# Side-chain substitutions in a minibinder designed against TnpB

The target is the IS66 family insertion sequence element accessory protein TnpB, from Alphaproteobacteria.

Target sequence: MIGSSHKVRVMVATRPIDFRTGHNSLAAMVQNELRKDPFTGTIFVFRARKADRMKLLYWDGTGLVMVYKRLEAHNFIWPAVKDGLMTMNAAQFDALFAGLDWRRLRPLQVAAPQGAE

Starting binder sequence: SKKKKFLKKMRDLVDKFEKKGGEEDPQVLAFLDVETYEDAADDGEEMEDLVRKFLENAKEYEENFPGFLKAFKRLGLEDDYKDLKSFAEELLQ

All structures and binding effects described here are computed predictions, not measurements.

## Trial 1: Gln27Lys and Lys53Asp

With Gln27Lys and Lys53Asp, the design is expected to be a much weaker binder than the starting design, which remains the parent sequence. In the parent, binder Gln27 in helix 2 hydrogen-bonds to target His23, while binder Lys53 in helix 4 forms a salt bridge with target Asp18 and lies against target Arg20. The variant has no reliable pose. An aspartate facing Asp18 would probably turn attraction into repulsion, although either substitution could be responsible.

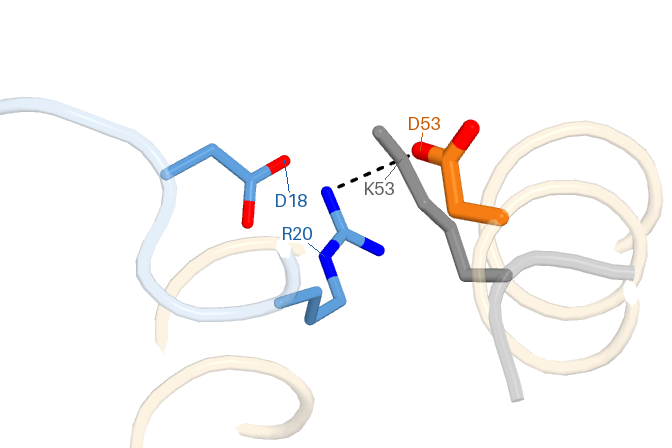
Binder Lys53Asp beside target Asp18 and Arg20, with the old side chain in gray, the new one in orange and target residues in blue. The close-ups each come from a single predicted structure, whose polar contacts are dashed; the text counts only contacts that most of the models share.

## Trial 2: Asp39Glu and Glu60Asp

Asp39Glu and Glu60Asp together are expected to give a weaker binder, so the parent sequence stays. Binder Asp39 in helix 3 forms salt bridges with target Lys50 and Arg53. Binder Glu60 in helix 4 hydrogen-bonds to the target backbone at Gly22, Asn24 and Ser25, and to the Ser25 side chain. The variant cannot be placed with confidence. Both substitutions preserve charge, which suggests that reach matters at one or both positions.

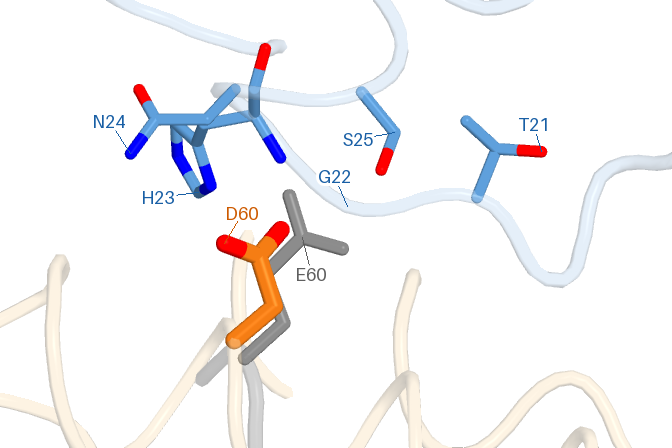
Binder Glu60Asp with the target stretch from Thr21 to Ser25.

## Trial 3: Asn57Asp

Asn57Asp alone is predicted to make a far weaker binder and is discarded. Binder Asn57, in helix 4, rests against target Arg20 and Thr21. An acid near an arginine might seem attractive, yet no dependable pose emerges. Aspartate is about the size of asparagine, so the likely cost is the added charge or the loss of the amide's hydrogen-bond donor.

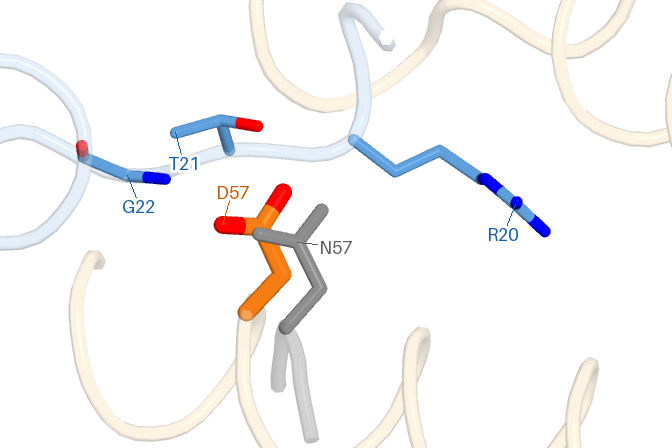
Binder Asn57Asp near target Arg20, Thr21 and Gly22.

## Trial 4: Glu35Asp and Tyr61Phe

The design carrying Glu35Asp and Tyr61Phe is expected to be a stronger binder, and it becomes the parent sequence. In helix 3, binder Glu35 only rests against target Arg70, whereas Asp35 forms a salt bridge with it and touches target Arg53. In helix 4, binder Phe61 gives up the tyrosine's hydrogen bond to the target Thr21 backbone, but keeps contact with Gly22 and Met66 and adds His23.

Nearby, binder Ala30 gains contact with target Met66, and the target Gly22 backbone now hydrogen-bonds to binder Asn57 instead of Glu60. A ring without a hydroxyl may settle better here, but the new salt bridge could also explain the gain.

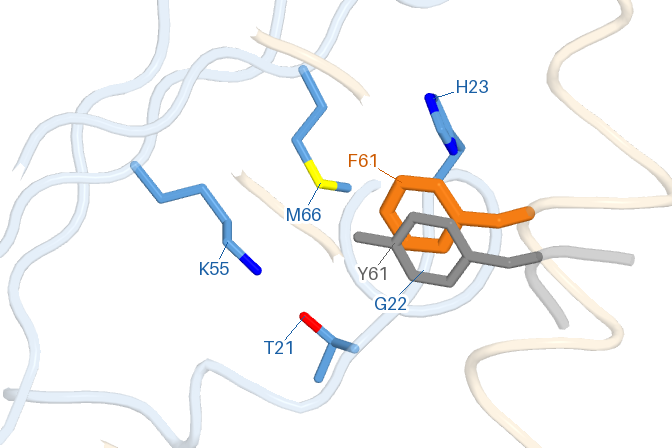
Binder Tyr61Phe among target Thr21, Gly22, His23, Lys55 and Met66.

## Trial 5: Arg11Tyr and Asp39Glu

Combining Arg11Tyr with Asp39Glu yields what is expected to be a much weaker binder, and neither is kept. Binder Arg11 in helix 1 sits near target Arg70, so removing its charge could ease repulsion, yet the variant has no trustworthy pose. Asp39Glu has now appeared in two unfavorable pairs. The longer acid may fit poorly against target Lys50 and Arg53, though neither trial isolates it.

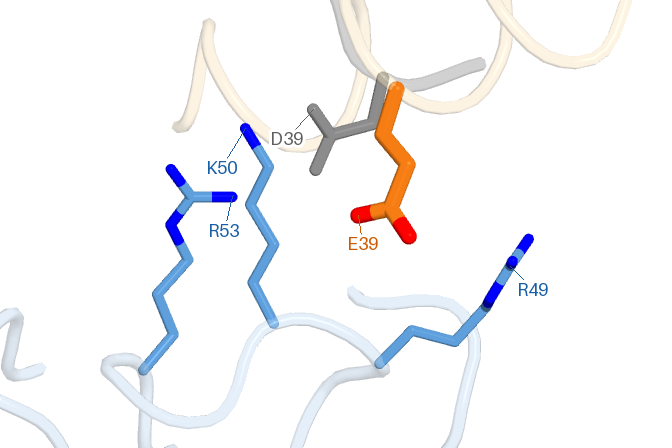
Binder Asp39Glu with target Arg49, Lys50 and Arg53.

## Trial 6: Leu29Ile and Ala40Leu

Leu29Ile and Ala40Leu are predicted to weaken binding greatly, leaving the parent sequence unchanged. Binder Leu29 in helix 2 lies against target Tyr68, and binder Ala40 in helix 3 just grazes target Arg20. The variant's placement is uncertain. Isoleucine branches closer to the backbone than leucine, and leucine needs much more room than alanine, so either could disturb the fit.

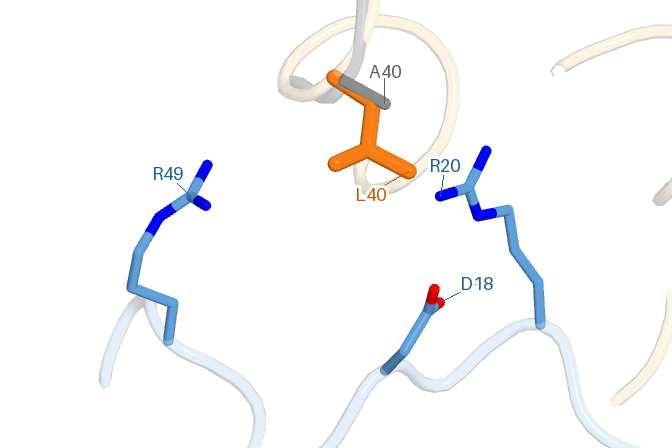
Binder Ala40Leu, laid onto the parent's pose, with target Asp18, Arg20 and Arg49.

## Trial 7: Glu60Asn

On its own, Glu60Asn is expected to produce a far weaker binder and is dropped. Binder Glu60 hydrogen-bonds to the backbone of target Asn24 and Ser25 and to the Ser25 hydroxyl. These residues lie at the start of a helix, where exposed backbone NH groups welcome a negative charge. Asparagine is shorter and neutral, which plausibly explains why no convincing pose remains.

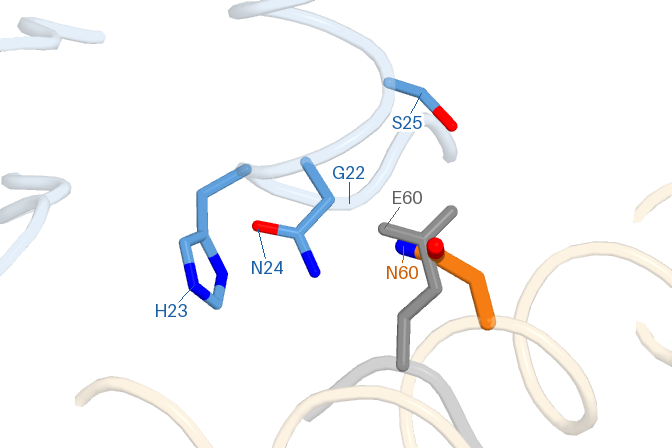
Binder Glu60Asn beside target Gly22, His23, Asn24 and Ser25.

## Trial 8: Phe65Tyr

The Phe65Tyr variant is expected to be a stronger binder and takes over as the parent sequence. This binder loop residue only brushes target His23, with or without the hydroxyl. Elsewhere, binder Glu60 gains contact with target Asn24, while the losses include a salt bridge from binder Glu18 to target Arg70. The contacts do not clearly explain the improvement.

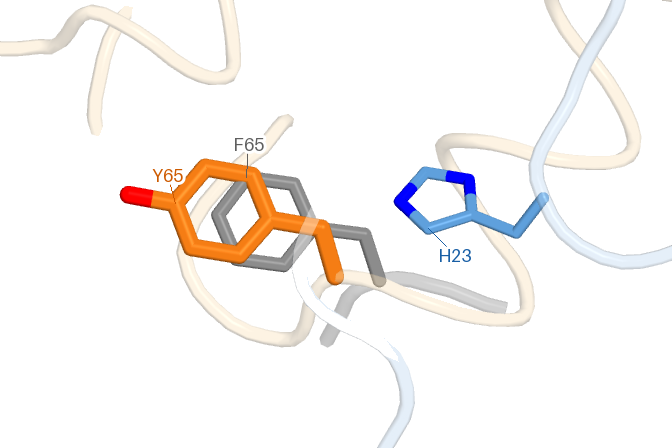
Binder Phe65Tyr next to target His23.

## Trial 9: Pro26Met and Phe61Tyr

Pro26Met with Phe61Tyr makes for a much weaker predicted binder, so the parent sequence stands. Binder Pro26 in helix 2 sits against target Val67 and shares a backbone-to-backbone hydrogen bond with target Tyr68; Met26 scarcely reaches either. Binder Tyr61 touches target Gly22 in place of the phenylalanine's partners, His23 and Met66. The salt bridge from binder Lys53 to target Asp18 also disappears. This fits a preference for phenylalanine at position 61, but the losses at position 26 may matter as much.

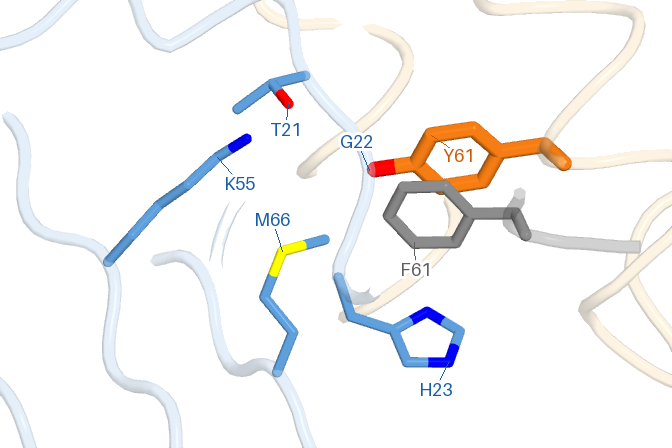
Binder Phe61Tyr with target Thr21, Gly22, His23, Lys55 and Met66.

## Trial 10: Asp43Glu and Phe61Ala

After Asp43Glu and Phe61Ala, the design is expected to be a far weaker binder and is set aside. Either acid at binder position 43, in helix 3, forms a salt bridge with target Arg49. Binder Ala61, however, loses the ring's contacts with target His23 and Met66 and finds no stable replacement. Binder Pro26 also loses its hold on target Val67 and Tyr68, although other contacts appear. The missing ring is the likelier cause.

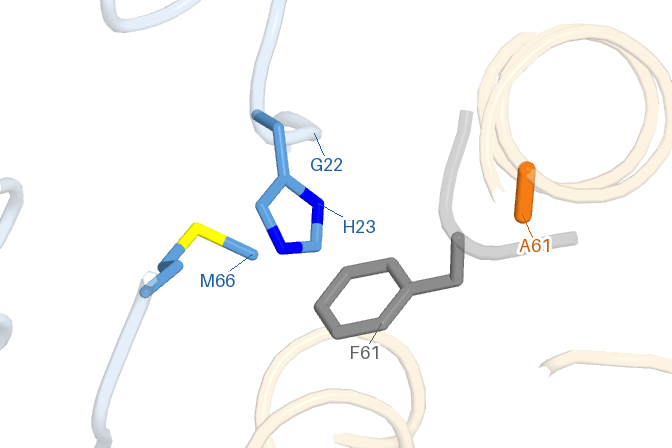
Binder Phe61Ala near target Gly22, His23 and Met66.

## Trial 11: Asp35Glu and Tyr37Trp

Asp35Glu and Tyr37Trp are expected to make a stronger binder, and both enter the parent sequence. Binder Asp35 pairs only with target Arg70, whereas the restored Glu35 forms salt bridges with target Lys50, Arg53 and Arg70. Also in helix 3, binder Trp37 lies against target Arg20 as the tyrosine does, offering a broader aromatic face. Meanwhile, binder Asp39 loses its salt bridge to target Arg53, and binder Asp43 its bridge to target Arg49.

Either substitution may supply the gain. Glu35 lacks these salt bridges in the starting design, so its value probably depends on the surrounding sequence.

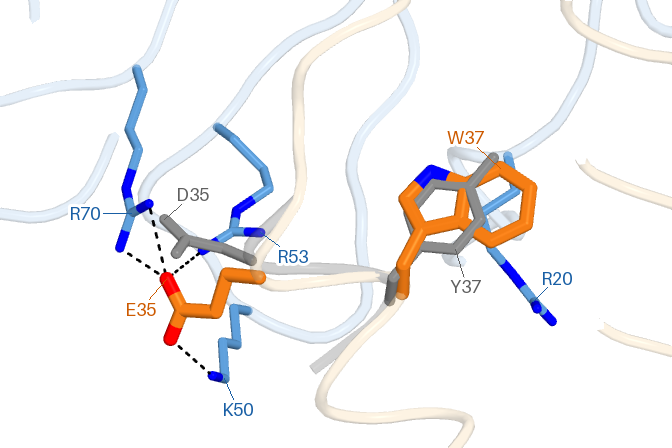
Binder Asp35Glu and Tyr37Trp with target Arg20, Lys50, Arg53 and Arg70.

## Trial 12: Ala30Asp and Lys53Glu

For Ala30Asp plus Lys53Glu, the prediction is a much weaker binder, and the parent sequence is retained. Binder Ala30 in helix 2 touches target Met66, a nonpolar neighbor ill suited to a carboxylate. Binder Lys53 pairs with target Asp18, which glutamate would tend to repel. The variant has no reliable pose, as with the charge reversal in trial 1, but again the substitutions cannot be judged separately.

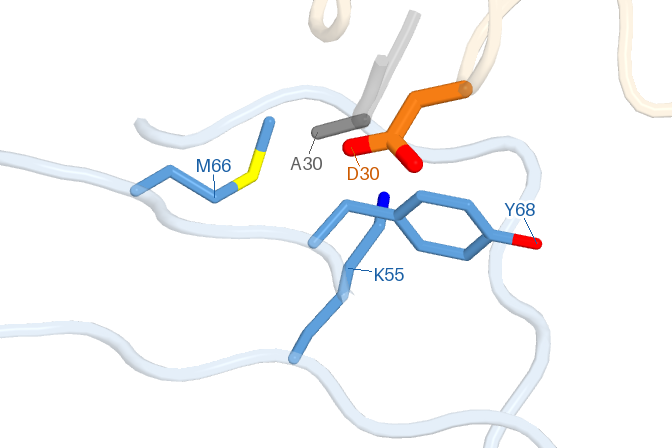
Binder Ala30Asp beside target Lys55, Met66 and Tyr68.

## Trial 13: Glu35Asn and Glu60Ser

A design with Glu35Asn and Glu60Ser is expected to be a far weaker binder and goes no further. In the parent, binder Glu35 engages target Lys50, Arg53 and Arg70, and binder Glu60 hydrogen-bonds to the target backbone from His23 to Ser25. The variant cannot be positioned with any certainty. Shorter, neutral side chains probably cannot sustain these interactions.

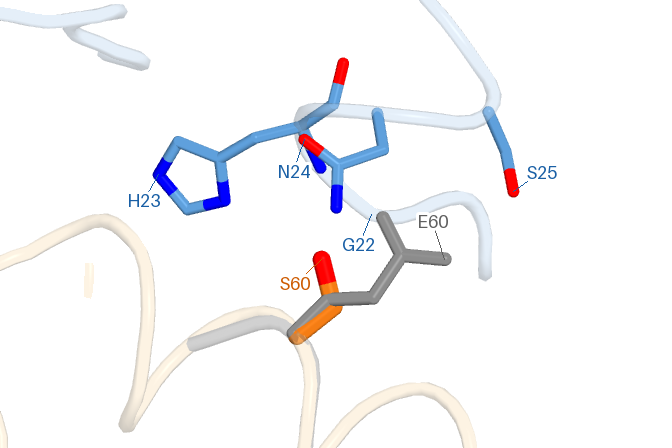
Binder Glu60Ser, superimposed on the parent's pose, with target Gly22 through Ser25.

## Trial 14: Ala40Leu

Ala40Leu by itself is expected to give a much weaker binder and is not adopted. Binder Ala40 makes only glancing contact with target Arg20, yet leucine leaves no dependable pose. The larger side chain may crowd Arg20 or disturb the binder's own helices. This substitution could therefore account for trial 6, leaving the effect of Leu29Ile unknown.

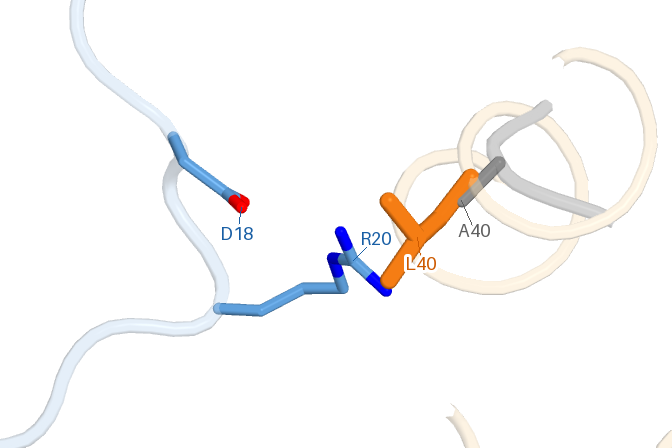
Binder Ala40Leu, placed on the parent's pose, near target Asp18 and Arg20.

## Trial 15: Asp33Pro

Introducing Asp33Pro is predicted to leave a far weaker binder, so the parent sequence holds. Binder Asp33, in the loop before helix 3, forms a salt bridge with target Arg53 and a hydrogen bond with target Tyr68. Proline touches target Phe19 and Tyr68 but makes neither polar interaction. Binder Glu35 also loses its bridge to Arg53, and binder Pro26 its backbone bond to Tyr68. Nonpolar contact apparently cannot compensate, and proline may also constrain the loop.

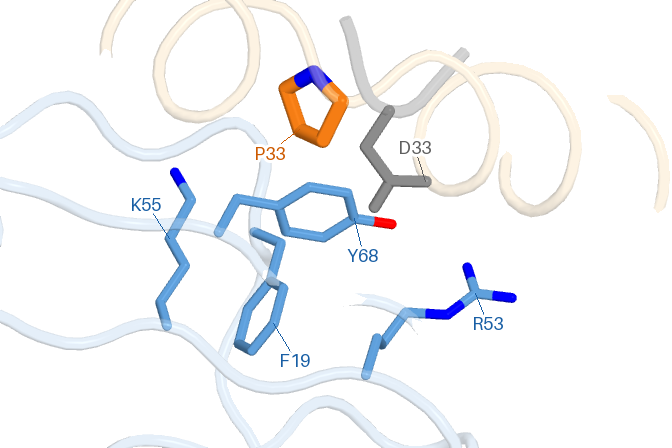
Binder Asp33Pro among target Phe19, Arg53, Lys55 and Tyr68.

## Trial 16: Asp33Glu and Asn57Thr

With Asp33Glu and Asn57Thr, a weaker binder is expected, and neither is carried forward. Binder Glu33 pairs with target Lys55 instead of Arg53, and touches target Tyr68 without hydrogen-bonding to it. Binder Thr57 rests on target Thr21 and lacks the asparagine's bond to the Gly22 backbone. Binder Glu35 loses its bridge to Arg53 too. Leaving that arginine without these acidic partners may be costly, though Thr57 could contribute.

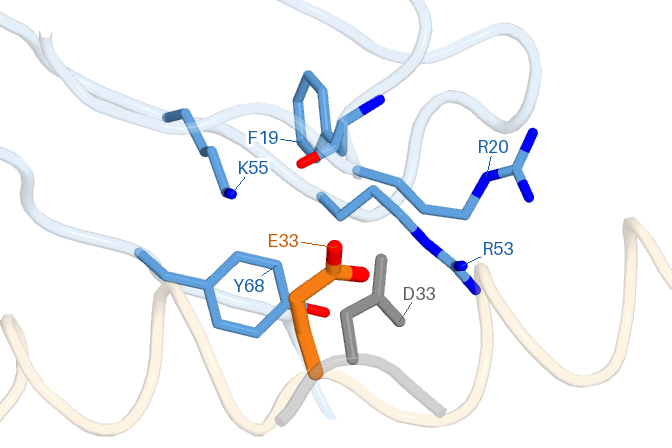
Binder Asp33Glu with target Phe19, Arg20, Arg53, Lys55 and Tyr68.

## Trial 17: Leu29Tyr and Asp39Trp

The pairing of Leu29Tyr and Asp39Trp is expected to make a much weaker binder, and the parent sequence stays. Binder Leu29 contacts target Tyr68, and binder Asp39 forms a salt bridge with target Lys50. No convincing pose is found for the variant. Added bulk at either site, or the loss of the acid, could be the cause.

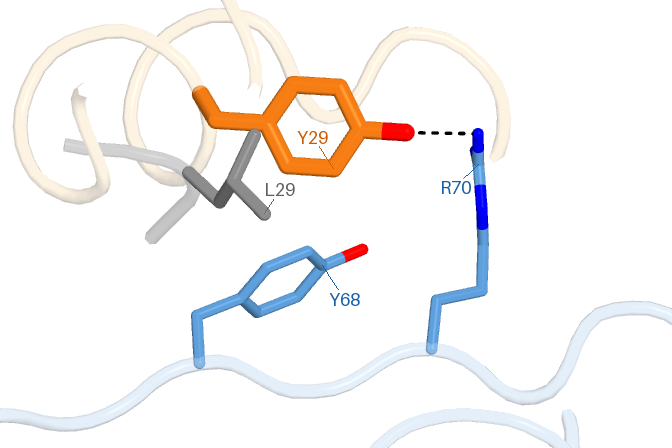
Binder Leu29Tyr beside target Tyr68 and Arg70.

## Trial 18: Glu60His

The Glu60His variant is expected to be a far weaker binder and is rejected. Binder Glu60 caps the target helix at His23 to Ser25, whereas the histidine variant has no settled placement. A mostly neutral ring presumably cannot mimic a flexible carboxylate, a reading consistent with the earlier substitutions here.

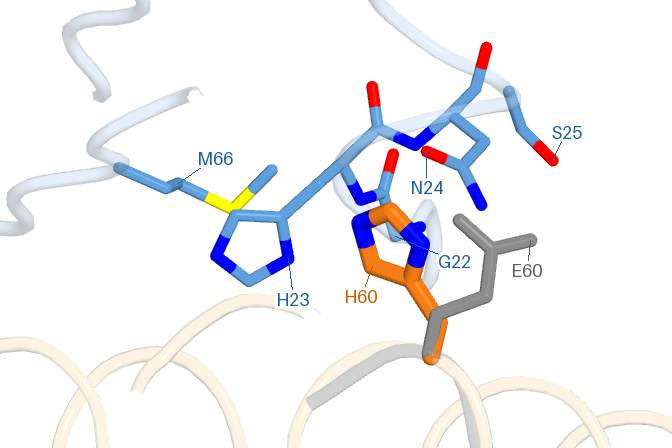
Binder Glu60His, overlaid on the parent's pose, with target Gly22 through Ser25 and Met66.

## The final design

The best design is the parent sequence from trial 11, which is expected to be a much stronger binder than the starting design and has a confidently predicted interface. It carries Tyr37Trp, Tyr61Phe and Phe65Tyr, with position 35 back at its original glutamate.

Final binder sequence: SKKKKFLKKMRDLVDKFEKKGGEEDPQVLAFLDVETWEDAADDGEEMEDLVRKFLENAKEFEENYPGFLKAFKRLGLEDDYKDLKSFAEELLQ

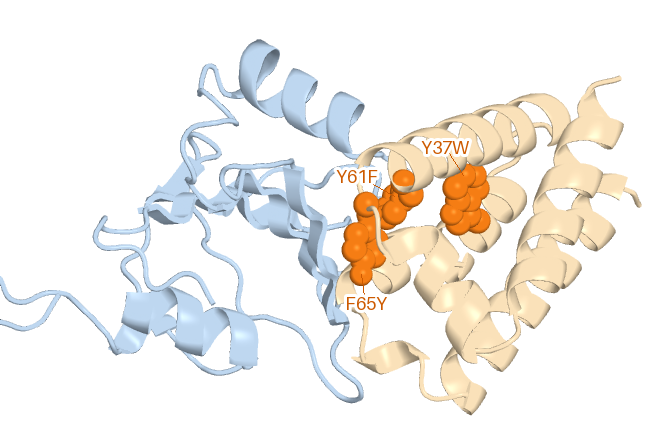
The whole final complex, with the target in pale blue, the binder in pale orange and the side chains that differ from the start as orange spheres.

## What this target wants from a binder

The predictions favor well-placed acids. Binder Glu60 suits the start of the target helix at His23 to Ser25, and every variant that replaces it fares worse. Binder Asp33, Glu35 and Asp39 meet the basic patch of target Lys50, Arg53 and Arg70, where length seems to matter as well as charge. Opposite target Asp18, the favored designs keep a positive residue, binder Lys53.

Among the binder's aromatic residues, the predictions favor Phe61 against target His23 and Met66, Trp37 against target Arg20, and Tyr65, although only the last is tested alone. Binder Pro26, Leu29 and Ala30 supply compact nonpolar contact along the target strand from Met66 to Tyr68, and binder Asn57 offers a neutral amide to the target Gly22 backbone.

The clearest things to avoid in the binder are leucine at position 40, proline at 33, aspartate at 57, and asparagine or histidine at 60. Paired substitutions also argue, less directly, against reversing the charge at 53, lengthening the acid at 39 or removing the ring at 61.